How can a small protein grip a surface that mixes greasy side chains, exposed backbone and charges of both signs? That is the problem posed by this DUF98 domain-containing protein from Nocardia. Every structure and outcome here is a computed prediction, not a laboratory measurement.

Target: MTRLLEALVGRPLALDLTDQHIALGRDLDPTVRAALGCADADPVVVRRSTLITSDGAAVSWNCVAVVATDDELTALLTDEQLPIGHSLAAARRYLARTVLGAGVTRWPVSGDQEDLPCAYKESVLCDHRSTVVAHLHERFNPAYVPLDVAR

Starting binder: SNLSFDEILELLKKDPKEGRKEAEKAAKEMIKILDNGGGGKSLEYFKKEFEEVEDILTYLILRNPKDDKKDIVSQLTIEAYEKLRDYVFKNN

Here is the predicted structure of the unmutated complex.
């Protein structure tokens, strides 16, 4: 995803991590918990961020939930400096991605596009054993990823 | 012949109809290569193509996410993505 967004805006993107903490499976939205397959008491790293340009324009708004299964993989998925895509690429790790759905929601970041309709994507990342290790909810700034008009 | 990933993406941004035609052409060619056993291409070639097709597919989805009936370009791009995924993970 980061590679696509950088190509779309024509510039590098950086992580602006606004929150990362450990929650429990019971604290998650039920749909996210079901996608992760985690129990009520399982620890889950919940992370909220934006991908920003050098002048601070937000290109995507991201919510990630990570199930800790492998220390190395968990460290890559919870890196506080790098977008997840960059961390995985730097470590030369592949995770299978499965799109759970896409749709239209509202852009939540303050500014000229606040509350405008925007695309979202939900997906899971799976390890080599097909175990779900992360859930991603990603919203895209409509200035960079505009919605097409239905034909 | 075929446009690069960056050329297809740029075209999708400014002329969606032409960008979709080029994406269809690229997807058809990739399916043909994979149906013929990889055509002498390296695993690294297919890893790169997998990432690029995934990005094109993602952009197509995000531009029209409410379309519950996928058009021919989206169907071909999904097929190319699935064949690439299977090839890359089988031969890693």
């Amino acid at each position: 995803m980061t590679r696509l967004l950088e190509a779309l805006v024509g510039r590098p993107l950086a992580l602006d991590l606004t929150d990362q903490h450990i929650a429990l499976g019971r604290d998650l939205d039920p749909t996210v918990r079901a996608a992760l397959g985690c129990a009520d008491a399982d620890p889950v790293v919940v992370r909220r961020s934006t991908l920003i340009t050098s002048d601070g324009a937000a290109v995507s708004w991201n919510c990630v939930a990570v199930v800790a299964t492998d220390d190395e993989l968990t460290a890559l998925l919870t890196d506080e400096q790098l977008p997840i895509g960059h961390s995985l690429a730097a470590a030369r790790r592949y995770l299978a991605r499965t799109v759970l759905g896409a749709g239209v929601t509202r852009w939540p970041v303050s500014g000229d596009q606040e509350d405008l309709p925007c695309a979202y994507k939900e997906s899971v990342l799976c390890d080599h054993r097909s175990t779900v290790v992360a859930h991603l909810h990603e919203r895209f700034n409509p200035a960079y990823v505009p919605l097409d008009v239905a034909r | 012949s075929n446009l690069s990933f960056d050329e297809i993406l740029e075209l999708l941004k400014k002329d969606p109809k032409e960008g979709r035609k080029e994406a269809e052409k690229a997807a058809k060619e990739m399916i043909k290569i994979l149906d013929n056993g990889g055509g002498g291409k390296s695993l690294e070639y297919f890893k790169k193509e997998f990432e690029e097709v995934e990005d094109i597919l993602t952009y197509l989805i995000l531009r029209n996410p409410k379309d519950d009936k996928k058009d021919i370009v989206s169907q071909l791009t999904i097929e190319a993505y699935e064949k690439l995924r299977d090839y890359v993970f089988k031969n890693n």

Each candidate edits the template, the best design so far. Residues belong to the binder unless assigned to the target.

## Candidate 1

Q: Do K to I at position 47 and R to I at 63 benefit binding?

A: No, they are predicted to be detrimental. In helix 3, I47 gains target Y94 and I63 meets target V149. Losing R63's salt bridge to target D148 and hydrogen bonds to the target's P146 and D148 backbone probably outweighs this packing.

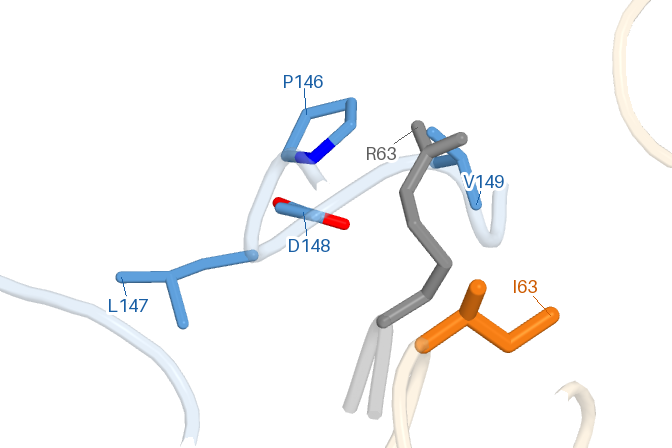
R to I at 63 beside target P146, D148 and V149, with the old side chain gray, the new orange and the target blue. Dashes in these pictures mark polar contacts in a single prediction; the description keeps to bonds found in a majority of the models.

## Candidate 2

Q: Would E to Q at position 52, E to L at 54 and L to E at 62 beat the template?

A: Probably not; they are predicted to fall far short, with no reliable placement. Among these helix 3 edits, L54 cannot reproduce the salt bridge to target R97, and E62 brings charge where leucine met greasy target A119, F140 and V145. Either could be responsible.

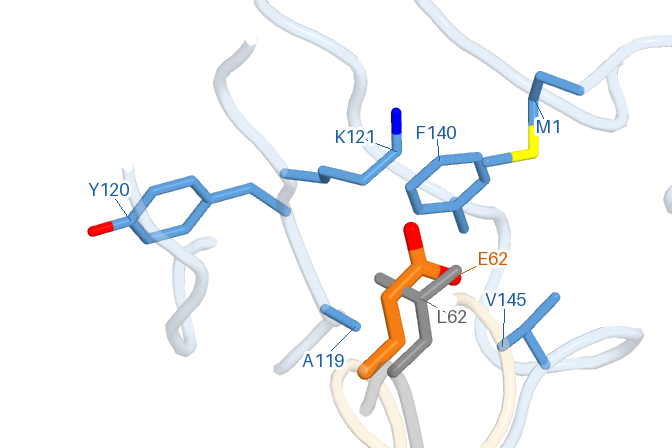
L to E at 62, overlaid on the template's pose, near target A119, F140 and V145.

## Candidate 3

Q: Should I expect E to R at position 52, D to E at 55 and K to R at 66 to change binding?

A: Yes, much for the worse in the prediction, which finds no dependable arrangement. D55 paired with target R3, E52 grazed it, and loop residue K66 touched target V104. R52 might repel that arginine, and the longer E55 might fit poorly.

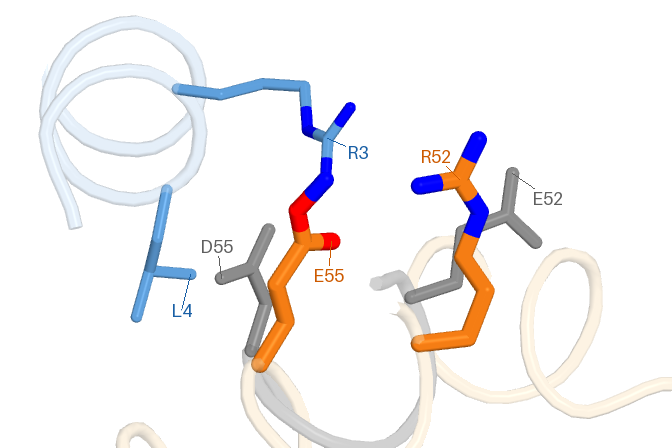
D to E at 55 and E to R at 52 near target R3 and L4.

## Candidate 4

Q: Where does K to M at position 13 stand relative to the template?

A: Behind it in predicted binding. This helix 1 methionine touches target A7 and L8 but cannot keep lysine's hydrogen bond to the target's L8 backbone, a likely cost. L9 also loses target L8.

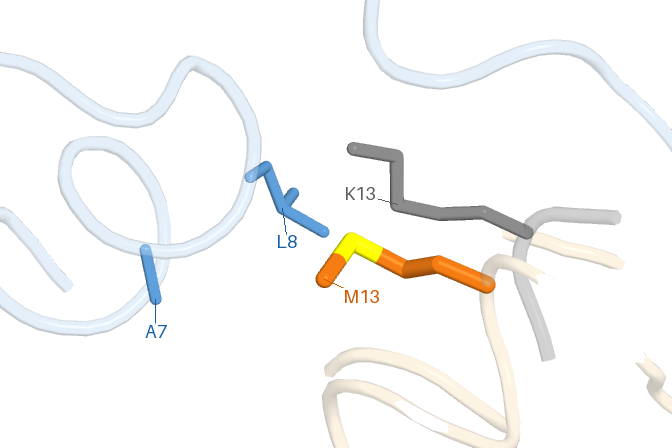
K to M at 13 beside target A7 and L8.

## Candidate 5

Q: Is T to D at position 58 a stronger binder, a weaker one, or no change?

A: Stronger, as modelled. In helix 3, threonine touched target M1, L4 and K121. Aspartate keeps M1 and forms a salt bridge with target R97, suggesting that this spot suits an acid. N64 also gains a hydrogen bond to target D148, while Y81 loses one to the target's R97 backbone. This becomes the template.

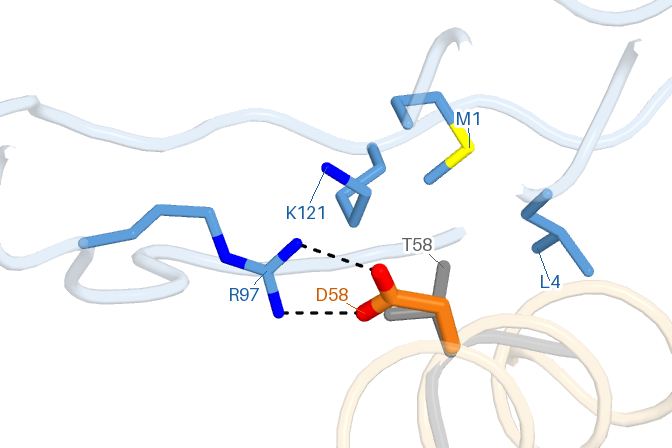
T to D at 58 among target M1, L4, R97 and K121.

## Candidate 6

Q: Are K to E at position 13, N to R at 64 and F to Y at 89 beneficial?

A: No, they are predicted to be very detrimental, leaving the placement uncertain. K13 bonded to the target's L8 backbone, loop residue N64 to target D148, and F89 in helix 4 lay against target Y94 and A96. With all three altered, blame cannot be assigned.

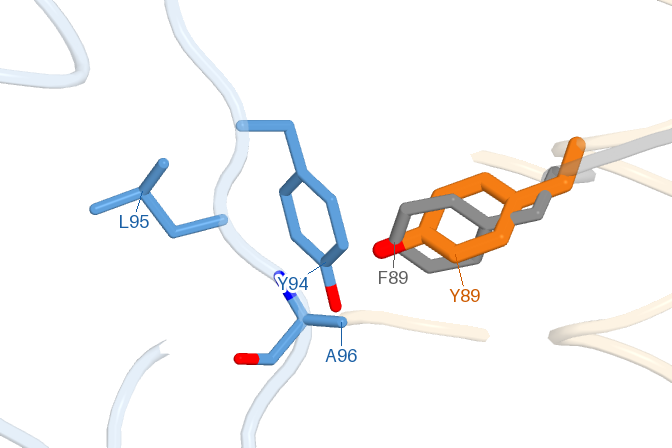
F to Y at 89, overlaid on the template's pose, near target Y94, L95 and A96.

## Candidate 7

Q: If built, would E to K at position 54, P to K at 65 and F to E at 89 outdo the template?

A: Probably not; predicted binding is far weaker, without a trustworthy pose. K54 reverses the charge facing target R97. The other edits put charges where P65 rested on target A102, G103 and L147, and F89 on target Y94 and A96. Each plausibly hurts.

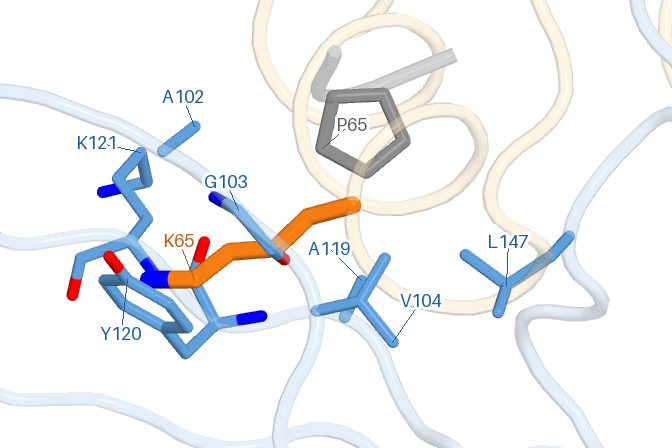
P to K at 65, overlaid on the template's pose, near target A102, G103 and L147.

## Candidate 8

Q: Will L to F at position 9, E to Y at 51 and R to K at 63 leave binding intact?

A: No, it is expected to worsen greatly. F9 keeps target L4 but loses A7 and L8. Y51 trades a salt bridge with target R3 for packing on target Y94. K63 keeps the backbone bonds but not the bridge to target D148, so positive charge alone may not suffice.

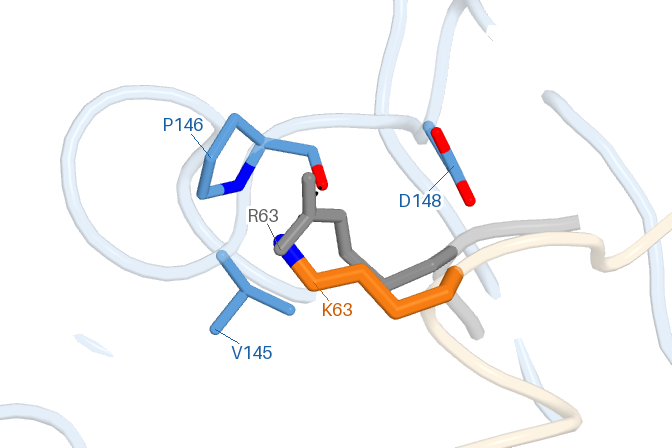
R to K at 63 beside target V145, P146 and D148.

## Candidate 9

Q: Where does Y to H at position 59 stand against the template?

A: Far behind in predicted binding. Histidine in helix 3 still touches target L4 and L8, although L9 loses target A7 and L8. The smaller ring may fit this patch less well, but the contacts scarcely explain so large a drop.

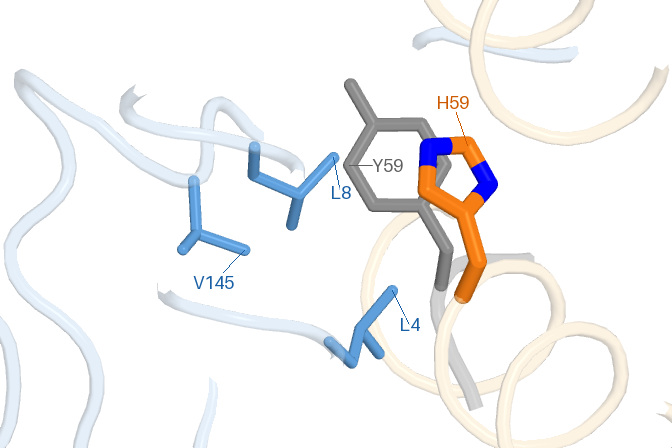
Y to H at 59 near target L4, L8 and V145.

## Candidate 10

Q: Stronger, weaker or unchanged: P to A at position 16, Y to F at 59 and R to K at 63?

A: Much weaker, as modelled, with no credible docking. P16 in helix 2 only brushed target D148. F59 removes the hydroxyl from the ring against target L4 and L8, while K63 may again miss its salt bridge. Their effects cannot be separated.

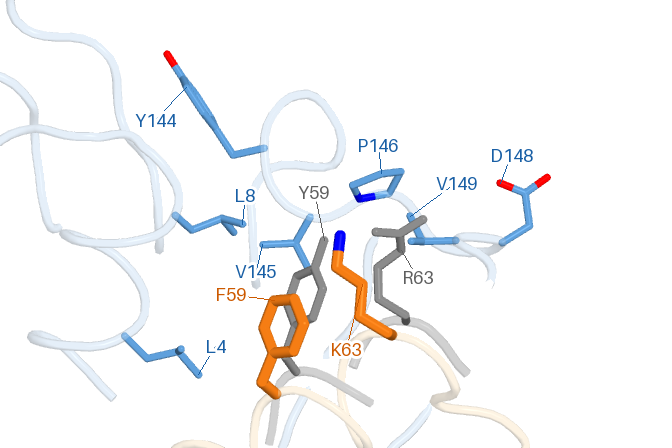
R to K at 63 and Y to F at 59 near target L4, L8, P146 and D148.

## Candidate 11

Q: Can E to K at position 51 and R to L at 63 be regarded as beneficial?

A: No, the predicted harm is large, and the binder shifts. K51 leaves target R3 for Y94, while L63 leaves target P146 and D148 for V149 and A150. Packing seems a poor substitute for these two salt bridges.

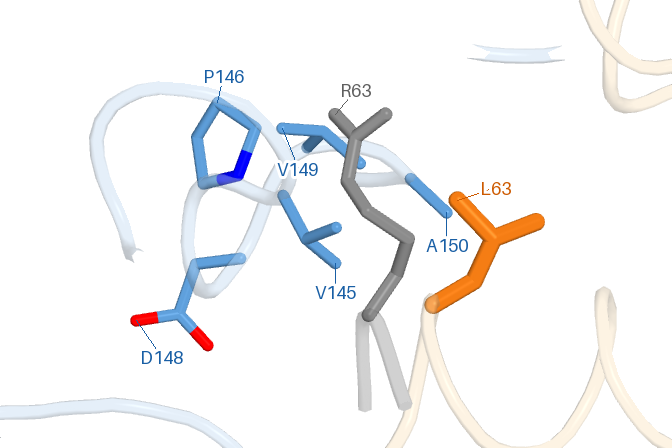
R to L at 63 near target P146, D148, V149 and A150.

## Candidate 12

Q: Would L to A at position 9, P to S at 16 and D to I at 55 beat the template?

A: Probably not; they fall far short in the prediction, and the pose moves. A9 loses target L4, A7 and L8, and S16 makes no lasting contact. I55 touches target R3 and L4 but cannot form aspartate's salt bridge. The grip on this target helix probably loosens.

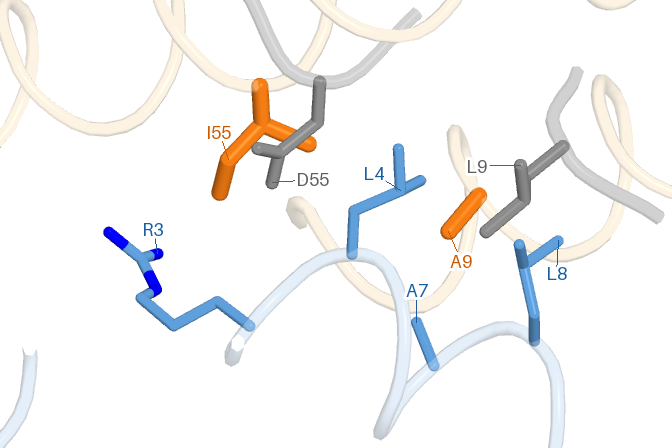
D to I at 55 and L to A at 9 beside target R3, L4, A7 and L8.

## Candidate 13

Q: Should I expect K to I at position 13, F to M at 50 and L to T at 62 to alter binding?

A: Yes, predicted binding worsens sharply. M50 gains target Y94, but I13 loses the backbone bond to target L8. Of leucine's target partners M1, A119, F140 and V145, T62 keeps only F140, suggesting that it underfills this greasy patch.

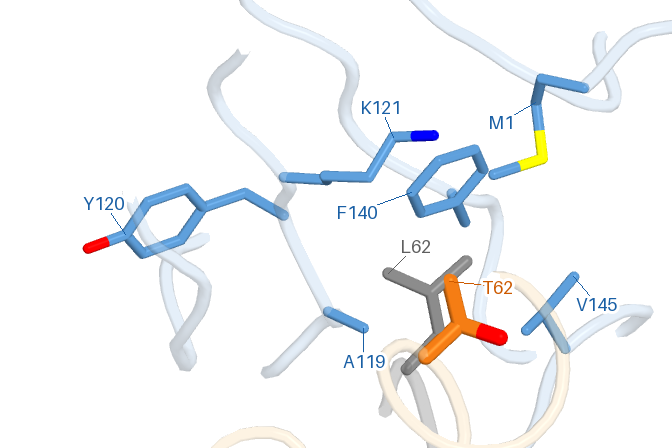
L to T at 62 among target M1, A119, F140 and V145.

## Candidate 14

Q: Where do F to Y at position 50 and D to F at 68 leave the design?

A: Ahead in predicted binding. Neither position made steady contact before. Now Y50 in helix 3 skims target L95, A96 and R97, and loop residue F68 rests on target A102. I61 also gains target V99 and K121. Broader packing may explain the gain, despite L9 losing target A7 and L8. Both edits enter the template.

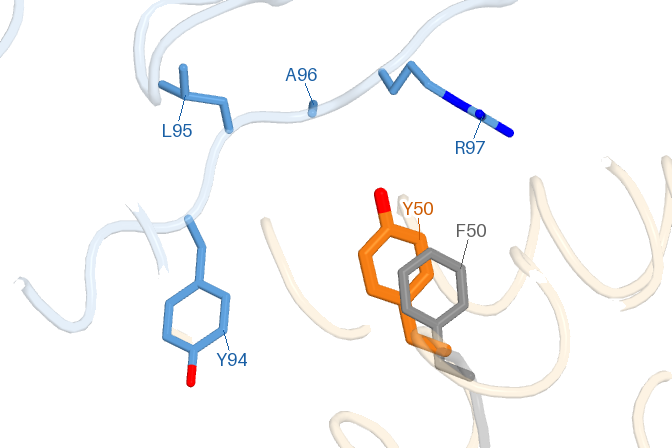
F to Y at 50 near target Y94, L95, A96 and R97.

## Candidate 15

Q: Stronger, weaker or unchanged: I to V at position 56, I to P at 72 and S to I at 74?

A: Stronger, as modelled. These positions in helices 3 and 4 make no steady target contact before or after, so any effect is presumably indirect. N64 regains target D148 and F68 adds target V99, while K13 loses target A7 and L8. All three edits are kept.

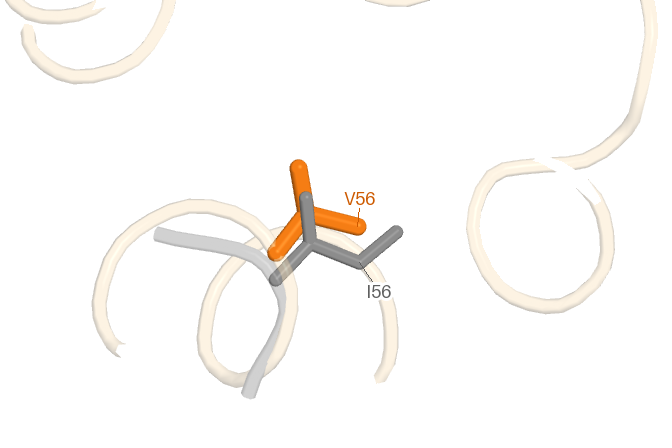
I to V at 56, with no target residue close enough to draw.

## Candidate 16

Q: Are E to R at position 54, R to E at 63 and F to Y at 68 beneficial?

A: No, they are predicted to be highly detrimental. R54 abandons target R97 and sits near the like-charged target R26. E63 loses steady contact, and Y68 moves from the target's V99–A102 stretch to its D42 and P43. The two charge reversals are plausible causes, though neither is isolated.

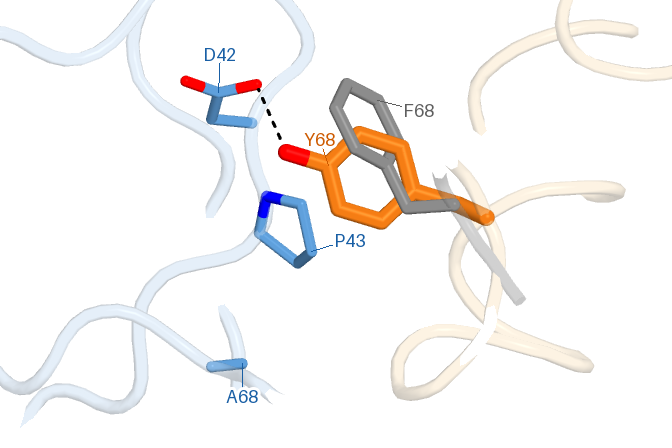
F to Y at 68, with the earlier binder overlaid on the new pose, near target D42, P43 and A68.

## What this target favors

The best design is candidate 15, which carries the edits of candidates 5 and 14 too. It has a confidently modelled interface and far better predicted binding than the start.

Final binder: SNLSFDEILELLKKDPKEGRKEAEKAAKEMIKILDNGGGGKSLEYFKKEYEEVEDVLDYLILRNPKDFKKDPVIQLTIEAYEKLRDYVFKNN

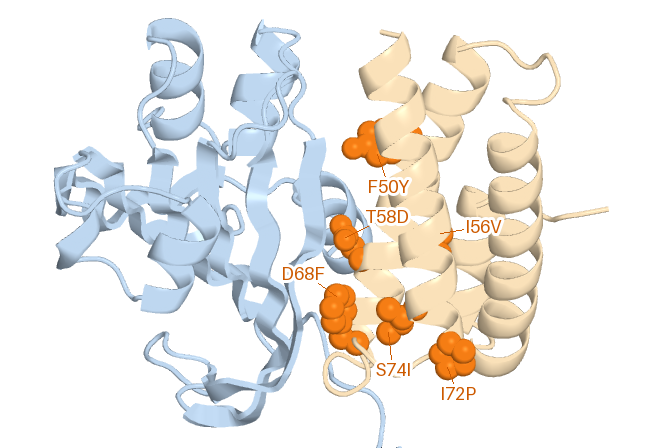
The final complex, with the target pale blue, the binder pale orange and side chains that differ from the start as orange spheres.

The predictions favor complementary charges along helix 3: E54 and D58 against target R97, D55 against target R3, and R63 against target D148, supported by backbone bonds and N64.

They also favor well-fitted packing: L62 on target M1, F140 and V145, Y59 on target L8, and L9 on target L4. P65 and F68 cover the target's V99–G103 strand, and F89 meets target Y94–A96, while Y81 and R85 hydrogen-bond to target R97.

They disfavor reversing those charges, exchanging salt bridges for grease, putting polar residues at 62, or replacing R63 or Y59, even conservatively. Most of this evidence comes from combined edits; only the gain from D58 and the losses from M13 and H59 are isolated.